# Mutations in a Minibinder Against a Histidine Kinase

The target is a signal transduction histidine kinase dimerisation/phosphoacceptor domain-containing protein from Anaeromyxobacter.

Target sequence: MIVSDRQQPRGAEGGGAGASPGEKSADRGSFLGFVAHEMRNPLSTALWSAELLARLAPEDRAGPRGEKLSNMCLRALQRLRLLVEDHFLAERLGVDGIPFRSDAVPVREMLEQVAGKLGVEAKLAVDETLAVRADRGLLERVLDALLAVASHGKSPVHIDAQRSGETVTLTLRGAPPAPGALEMPHKGTPSDPTGRALALHMAVQVAQALGGTLTAPAEAYLLTLPLAPAPGGP

Starting binder sequence: MSPEEKAARRQRKMEELFDKYGNGDPEVEEEFHRAISEIDYLEKPELNDYSEEERQEKMDRVVEEAEEFFEEYERRNQ

Co-folded model of the target and the binder:
Amino acid sequence: MIVSDRQQPRGAEGGGAGASPGEKSADRGSFLGFVAHEMRNPLSTALWSAELLARLAPEDRAGPRGEKLSNMCLRALQRLRLLVEDHFLAERLGVDGIPFRSDAVPVREMLEQVAGKLGVEAKLAVDETLAVRADRGLLERVLDALLAVASHGKSPVHIDAQRSGETVTLTLRGAPPAPGALEMPHKGTPSDPTGRALALHMAVQVAQALGGTLTAPAEAYLLTLPLAPAPGGP
Amino acid sequence: MSPEEKAARRQRKMEELFDKYGNGDPEVEEEFHRAISEIDYLEKPELNDYSEEERQEKMDRVVEEAEEFFEEYERRNQ
Repeated sequence: MIVSDRQQPRGAEGGGAGASPGEKSADRGSFLGFVAHEMRNPLSTALWSAELLARLAPEDRAGPRGEKLSNMCLRALQRLRLLVEDHFLAERLGVDGIPFRSDAVPVREMLEQVAGKLGVEAKLAVDETLAVRADRGLLERVLDALLAVASHGKSPVHIDAQRSGETVTLTLRGAPPAPGALEMPHKGTPSDPTGRALALHMAVQVAQALGGTLTAPAEAYLLTLPLAPAPGGP
Repeated sequence: MSPEEKAARRQRKMEELFDKYGNGDPEVEEEFHRAISEIDYLEKPELNDYSEEERQEKMDRVVEEAEEFFEEYERRNQ
């Protein structure tokens, strides 16, 4: 679901549809609390590692310990960047006229690209000619989140893609979805070891914006998107 | 032991864990994020309602939990 417009003040209209401003403000406050908490973790780690780097003797800073600390700091900052970007995306999805592209994206190629980027082993049962209608960048963000959570604790993630009429359903099987994994996170939401709780909720909203769905039945994540014509086909 | 001495001990233990287990694995990274962040938060009394004794106990527990996590991690990856 994409919230496609900004809620105008409608307190004067007694029978208006939709949630009241007070309810949306309370939900937003709980959501902001979760985001702030999740941002604190990578920020604290980045500071911890950077401060330790600053206190190392020059030879240690240039050696293996310095390299490990530098890499931890960089990864923590990259995670913080992802959280900021997801928050920014959440604000944009709440605004009318959100701009996104409508591309014919080859599913197998995109999955290989994302799995490679994450260093995830994936077993793909996906026809090379199968494509979905999606914004390539938004789809990449969705798949990044899904592969990250499905590969937690490791072994190959098994992914198949099946056409059904005018839709394509991707089934991702690996680590089973946690209870409530796709729900909107709030201050009480348990920490997710993958750091992807916000990204998963955003993936639900992105899927809806692209005309599809993301669900987590049983032991898998199911992402459904509109079918696109194969590139170069009829 | 003074709060400062306890903090230095916890820092040394976290550094030892990082030296031994810090390998870039996302699972390992998440545990370091949790532990480092929780200690940082607990050290700031203005951000919580715990007594000094409670803060010290909870921070010691965070380090213990990290040690337990990495012992289990090592067993799983033998």

All structures and mutational effects described here are inferred from computer predictions rather than measured.

## Phe32→Arg

With Phe32→Arg, predicted affinity is far lower. Phe32, in the binder's second helix, rests against target Met72, and the variant has no reliable binding pose. A charged side chain is probably a poor substitute for a ring beside this nonpolar residue. The starting design remains the baseline.

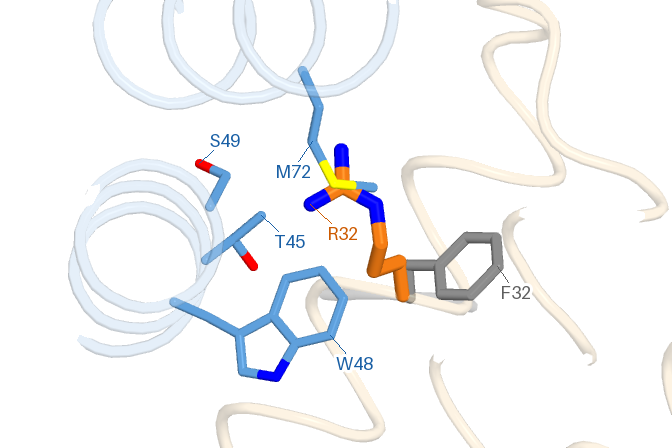
Phe32→Arg is overlaid on the earlier pose near target Thr45, Trp48, Ser49 and Met72, with the old side chain gray, the new one orange and target residues blue. Here and below, any dashes link polar atoms that lie close in one sampled model; the discussion ignores those that don't recur across predictions.

## Glu15→Ala + Glu27→Ala + Glu29→Asp + Phe32→Leu

The predicted effect of these four mutations is negative. Ala15, in the first helix, gives up glutamate's salt bridge to target Arg65 and most of its packing against Trp48 and Leu52. Ala27 loses contact with target His152. Asp29 still pairs with target Arg75 but leaves Met72, which Leu32 continues to touch. No single loss can be blamed, and the baseline stands.

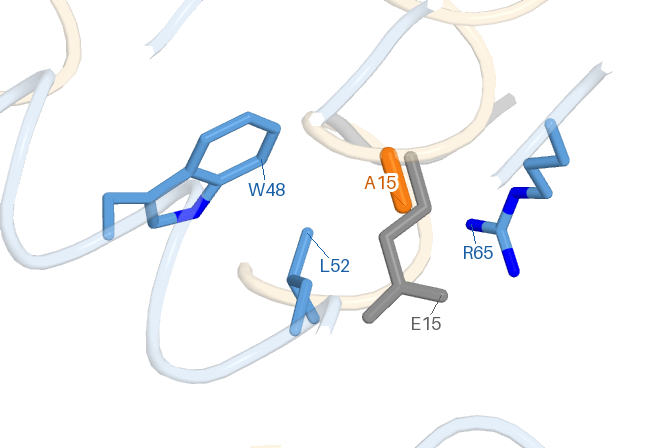
Glu15→Ala is shown with target Trp48, Leu52 and Arg65.

## Glu29→Asp

Alone, Glu29→Asp raises predicted affinity and becomes the baseline. The shorter acid in the second helix retains both the salt bridge to target Arg75 and the packing on Met72, while binder Glu30 gains contact with target Gly195. Aspartate may hold the same charge in place with less flexibility to lose.

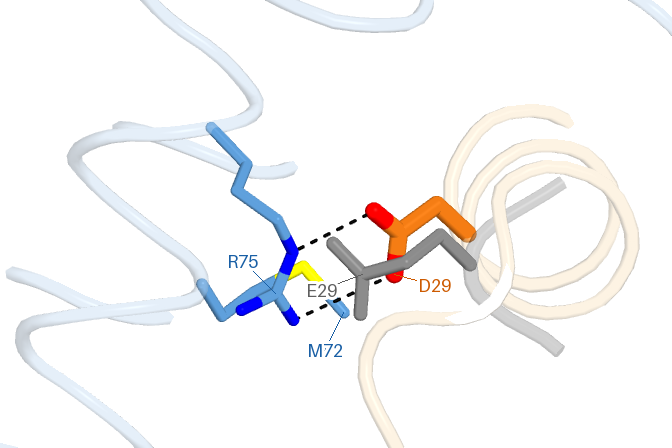
Glu29→Asp is shown with target Met72 and Arg75.

## Ile36→His

Ile36→His leaves predicted affinity essentially unchanged and is not kept. Both side chains lie against target Ser44, Thr45 and Trp48, a partly polar surface that seems to accept either. Nearby, binder His33 gains a backbone hydrogen bond with target Thr45, but binder Asp40 loses a salt bridge to target Arg40.

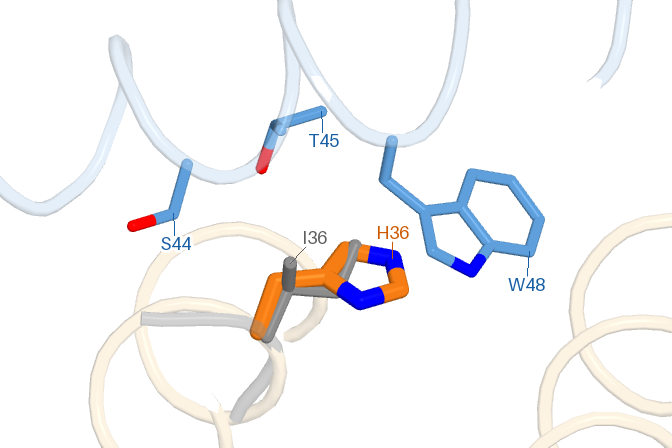
Ile36→His is shown with target Ser44, Thr45 and Trp48.

## Glu30→Lys

The charge reversal Glu30→Lys has a negative predicted effect, so Glu30 stays. The glutamate forms a salt bridge with target Arg79, despite lying near the like charge of target Glu38. Lysine instead hydrogen-bonds to the backbone of target Asp192, which apparently does not repay the lost ion pair.

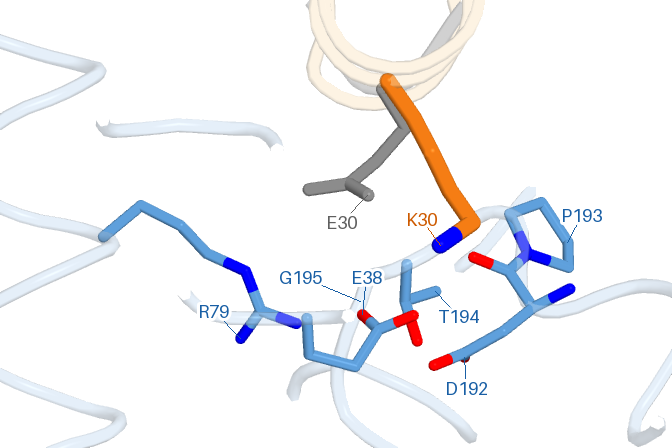
Glu30→Lys is shown with target Glu38, Arg79 and the Asp192–Gly195 stretch.

## Gln11→Asn + Pro26→Trp + Ile36→His + Ser37→Gly

Predicted affinity is higher with this combination, which becomes the baseline. Asn11 preserves a hydrogen bond to target Trp48, though not glutamine's packing. Where Pro26 only grazed target Pro193, Trp26 lies against Arg196. His36 covers the same surface as isoleucine.

Gly37 gives up serine's hydrogen bonds to target Arg40 and Asn41. Meanwhile, binder Phe32 and His33 gain backbone hydrogen bonds with target Thr45, and binder Glu38 bonds to target His37. The helix may be seated more favorably, but this variant cannot apportion the credit.

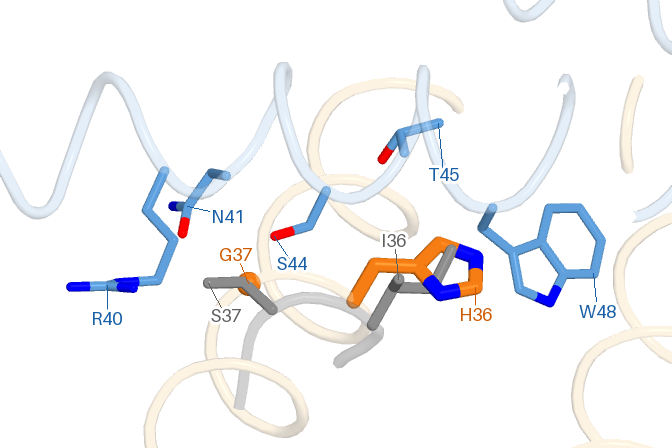
Ile36→His and Ser37→Gly are shown with target Arg40, Asn41, Ser44, Thr45 and Trp48.

## Met14→Thr + Asp29→Asn + Glu30→Trp + Glu38→Met

This set has a strongly negative predicted effect and is discarded. No dependable pose emerges. In the baseline, Met14 only brushes target Trp48, whereas Asp29 and Glu30 pair with target Arg75 and Arg79, and binder Glu38 bonds to target His37. Removing these acids together is a plausible cause.

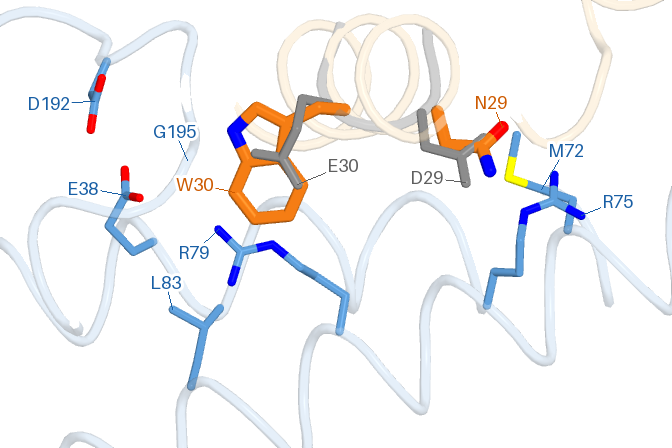
Glu30→Trp and Asp29→Asn are overlaid on the earlier pose near target Met72, Arg75 and Arg79.

## Gly37→Ser

The reversion Gly37→Ser lowers predicted affinity, and glycine is retained. Serine restores its hydrogen bonds to target Arg40 and Asn41, which glycine hardly touches. However, binder Phe32, Glu38 and Asp40 lose their polar links to target Thr45, His37 and Arg40, respectively. Even a small side chain here may keep the surrounding helix from settling, so a local bond can carry a net cost.

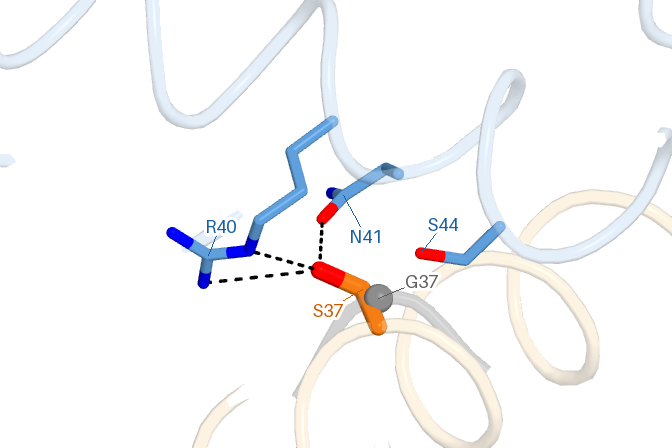
Gly37→Ser is shown with target Arg40, Asn41 and Ser44.

## Glu27→Arg

For Glu27→Arg, the predicted effect is positive, and the variant is the new baseline. Glu27, near the start of the second helix, has no lasting target contact in the preceding design. Arginine hydrogen-bonds to the backbone of target Leu118 and Gly119, and binder Trp26 also gains a bond to the Leu118 backbone. A long hydrogen-bond donor probably suits the carbonyls exposed where this target helix ends.

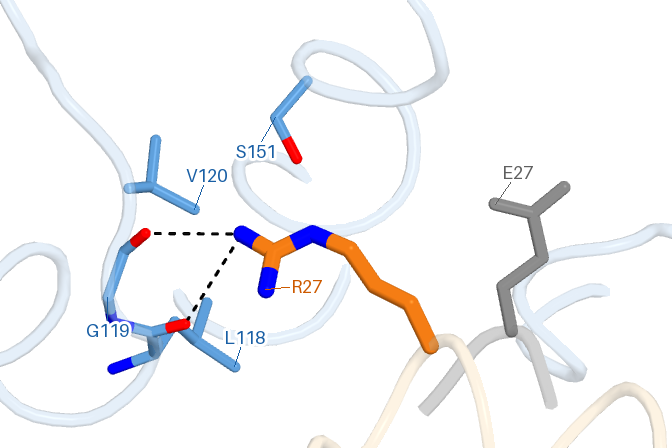
Glu27→Arg is shown with target Leu118, Gly119, Val120 and Ser151.

## Asp29→Tyr

Predicted affinity falls sharply with Asp29→Tyr, which is dropped. Tyrosine packs against target Met72 and Arg75 but cannot replace the salt bridge, and binder Trp26 loses contact with target Arg196. Lost charge and added bulk may both contribute.

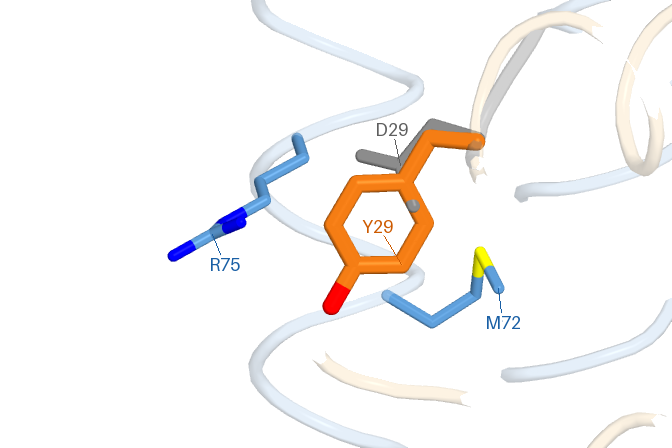
Asp29→Tyr is shown with target Met72 and Arg75.

## Phe69→Tyr

Phe69→Tyr is neutral in the prediction, leaving the baseline as it is. Phe69, in the binder's third helix, has no persistent target contact, and tyrosine merely skims target His152. Binder Glu38 loses its bond to target His37 without evident cost.

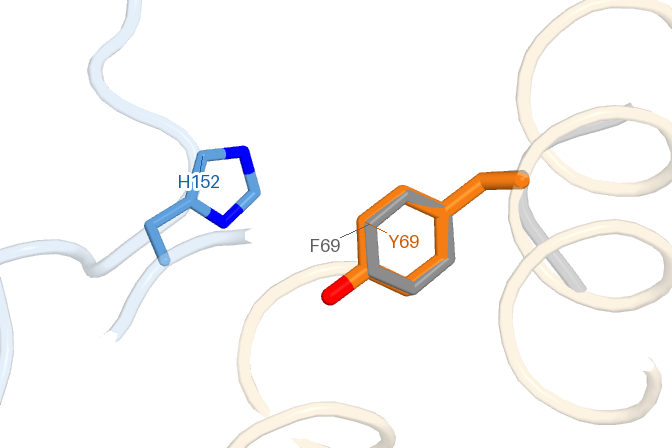
Phe69→Tyr is shown with target His152.

## Asp19→Trp

Asp19→Trp makes no appreciable difference to predicted affinity and is not adopted. This first-helix position trades a salt bridge with target Arg65 for packing against Arg65, Lys68 and Leu69, while keeping its backbone hydrogen bond with Lys68. Binder Glu15 also loses its bridge to Arg65. The added nonpolar contact may offset the lost ion pairs.

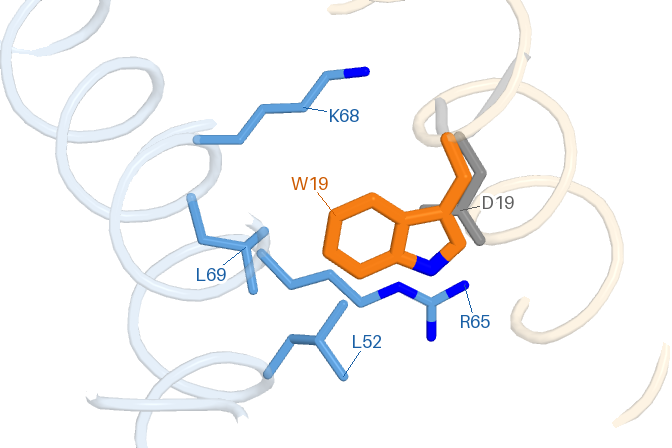
Asp19→Trp is shown with target Leu52, Arg65, Lys68 and Leu69.

## Phe18→Met + Asp19→Asn + Trp26→Phe + Gly37→Ile

Together these mutations give far lower predicted affinity, and the baseline holds. The variant cannot be placed confidently on the target. Baseline Phe18 packs among target Trp48, Lys68, Leu69 and Met72, and Asp19 pairs with Arg65. Trp26 contacts target Leu118, Ala148, Thr194 and Arg196, and phenylalanine lacks its ring hydrogen-bond donor. Isoleucine also adds bulk where even serine is unfavorable. Any of these changes could contribute.

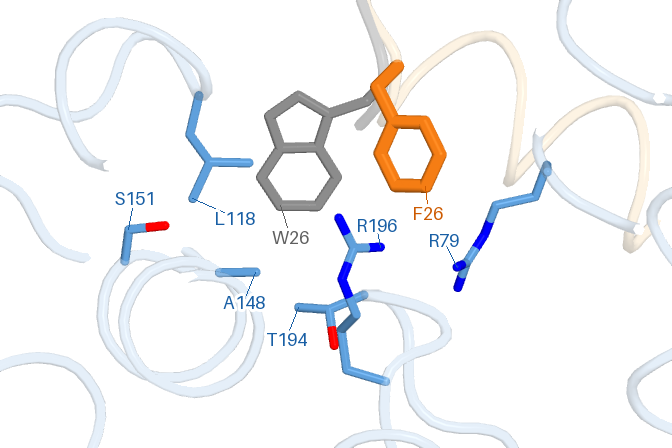
Trp26→Phe is overlaid on the earlier pose near target Leu118, Ala148, Thr194 and Arg196.

## Asp29→Ser

Asp29→Ser has a negative predicted effect and is set aside. Serine scarcely reaches target Met72 or Arg75, the salt bridge disappears, and binder Trp26 again leaves target Arg196. Small size alone appears insufficient at this position.

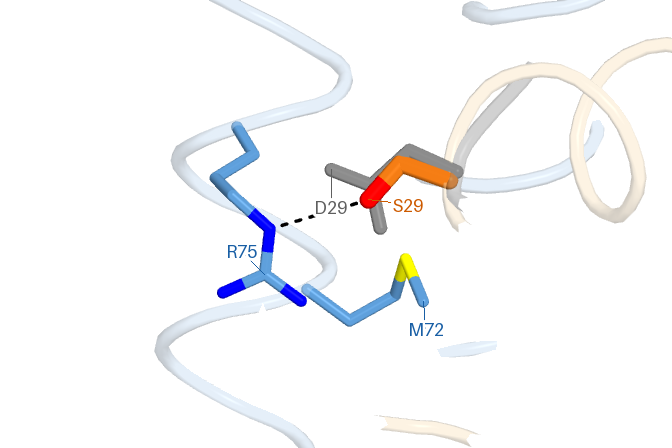
Asp29→Ser is shown with target Met72 and Arg75.

## Asp29→Trp

With Asp29→Trp, predicted affinity is much lower, so aspartate stays. The indole lies against target Met72 and Arg75 without an ion pair, and binder Gly22 loses its backbone hydrogen bond with target Lys68. Both aromatic replacements cost more than serine, suggesting that bulk compounds the loss of charge.

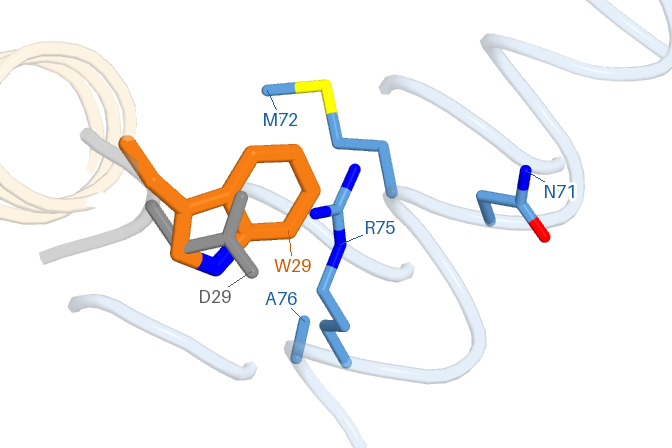
Asp29→Trp is shown with target Asn71, Met72, Arg75 and Ala76.

## Glu46→Ile

The predicted effect of Glu46→Ile is negligible, and it is not carried forward. Neither side chain at this binder loop position makes sustained contact with the target.

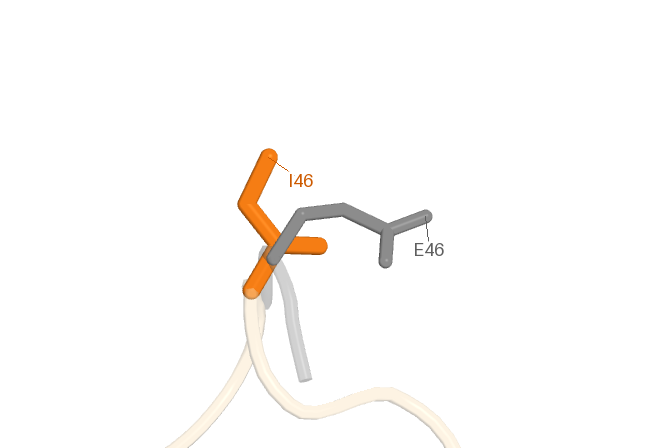
Glu46→Ile is shown with no target residue close enough to draw.

## Glu15→Tyr + Asp19→Asn + Phe32→Gln + Asp40→Glu

These mutations have a large negative predicted effect and are not retained. The pose becomes uncertain. Both acids that paired with target Arg65 are gone, and a polar amide replaces the ring against target Met72. Binder Asp40 had only glancing contact with target Arg40 and Ser44. The result echoes Phe32→Arg but does not isolate that position.

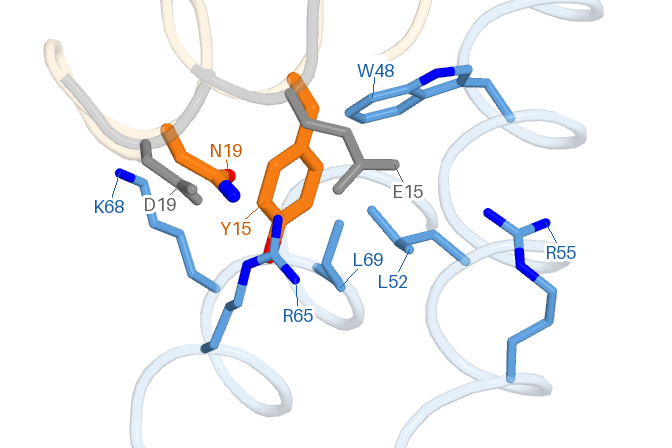
Glu15→Tyr and Asp19→Asn are overlaid on the earlier pose near target Trp48, Leu52, Arg65 and Lys68.

## Trp26→Glu + Asp29→Glu + His33→Thr + Tyr41→Phe

Predicted affinity is far lower for this variant, and the baseline is unchanged. Glu26 loses tryptophan's contacts around target Leu118 and only brushes His152 and Thr194. Glu29 keeps the bridge to target Arg75 but leaves Met72. Thr33 still touches target Asn41 and Pro42, but lacks histidine's hydrogen bonds to Thr45 and packing on Ala76. Phe41, like tyrosine, rests on target Arg40. Binder Glu30 also loses its bridge to target Arg79, so the damage is probably shared.

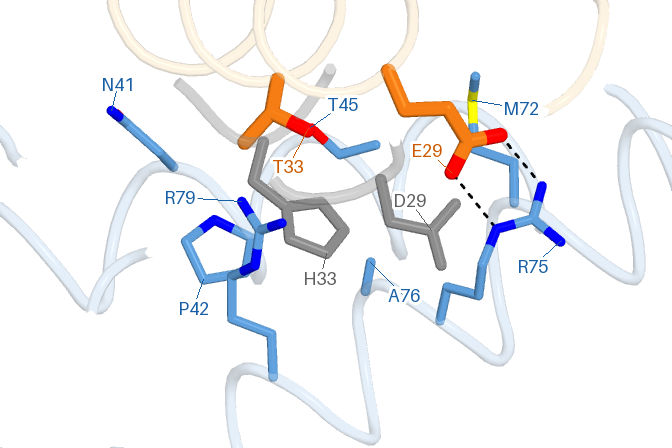
His33→Thr and Asp29→Glu are shown with target Asn41, Pro42, Thr45, Met72, Arg75, Ala76 and Arg79.

## The resulting design

The best design carries Gln11→Asn + Pro26→Trp + Glu27→Arg + Glu29→Asp + Ile36→His + Ser37→Gly. Its predicted affinity is far higher than that of the start, and its interface is modelled with confidence.

Final binder sequence: MSPEEKAARRNRKMEELFDKYGNGDWRVDEEFHRAHGEIDYLEKPELNDYSEEERQEKMDRVVEEAEEFFEEYERRNQ

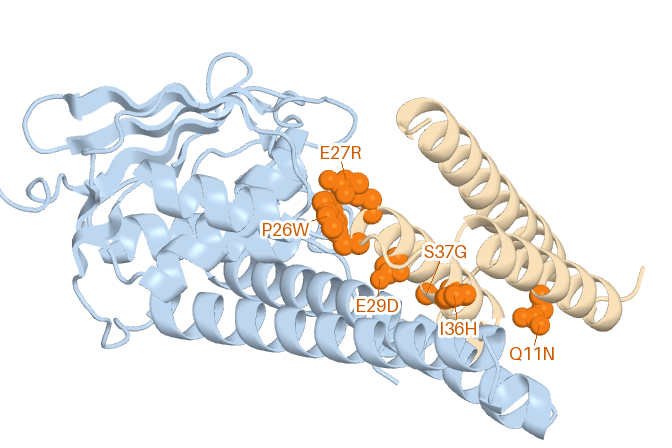
The whole final complex is shown with the target pale blue, the binder pale orange and side chains that differ from the start as orange spheres.

## What the target wants from a binder

The predictions favor a nonpolar center, with binder Phe18 against target Trp48, Leu69 and Met72, and binder Phe32 also against Met72. Beside it, they favor a short acid at binder position 29 for target Arg75 and glutamate at 30 for Arg79. Arginine at binder position 27 suits the backbone of target Leu118 and Gly119, and glycine is preferred to serine at binder position 37.

Binder Trp26 near target Leu118 and binder His33 against target Thr45 make extensive contacts, although they, like Phe18, are changed only in combinations. Binder positions 19, 36, 46 and 69 each tolerate the alternative tested alone.

The predictions disfavor positive charge at binder positions 30 and 32, loss of the acid at 29, especially to an aromatic ring, and local hydrogen bonds gained at the expense of the neighboring helix contacts.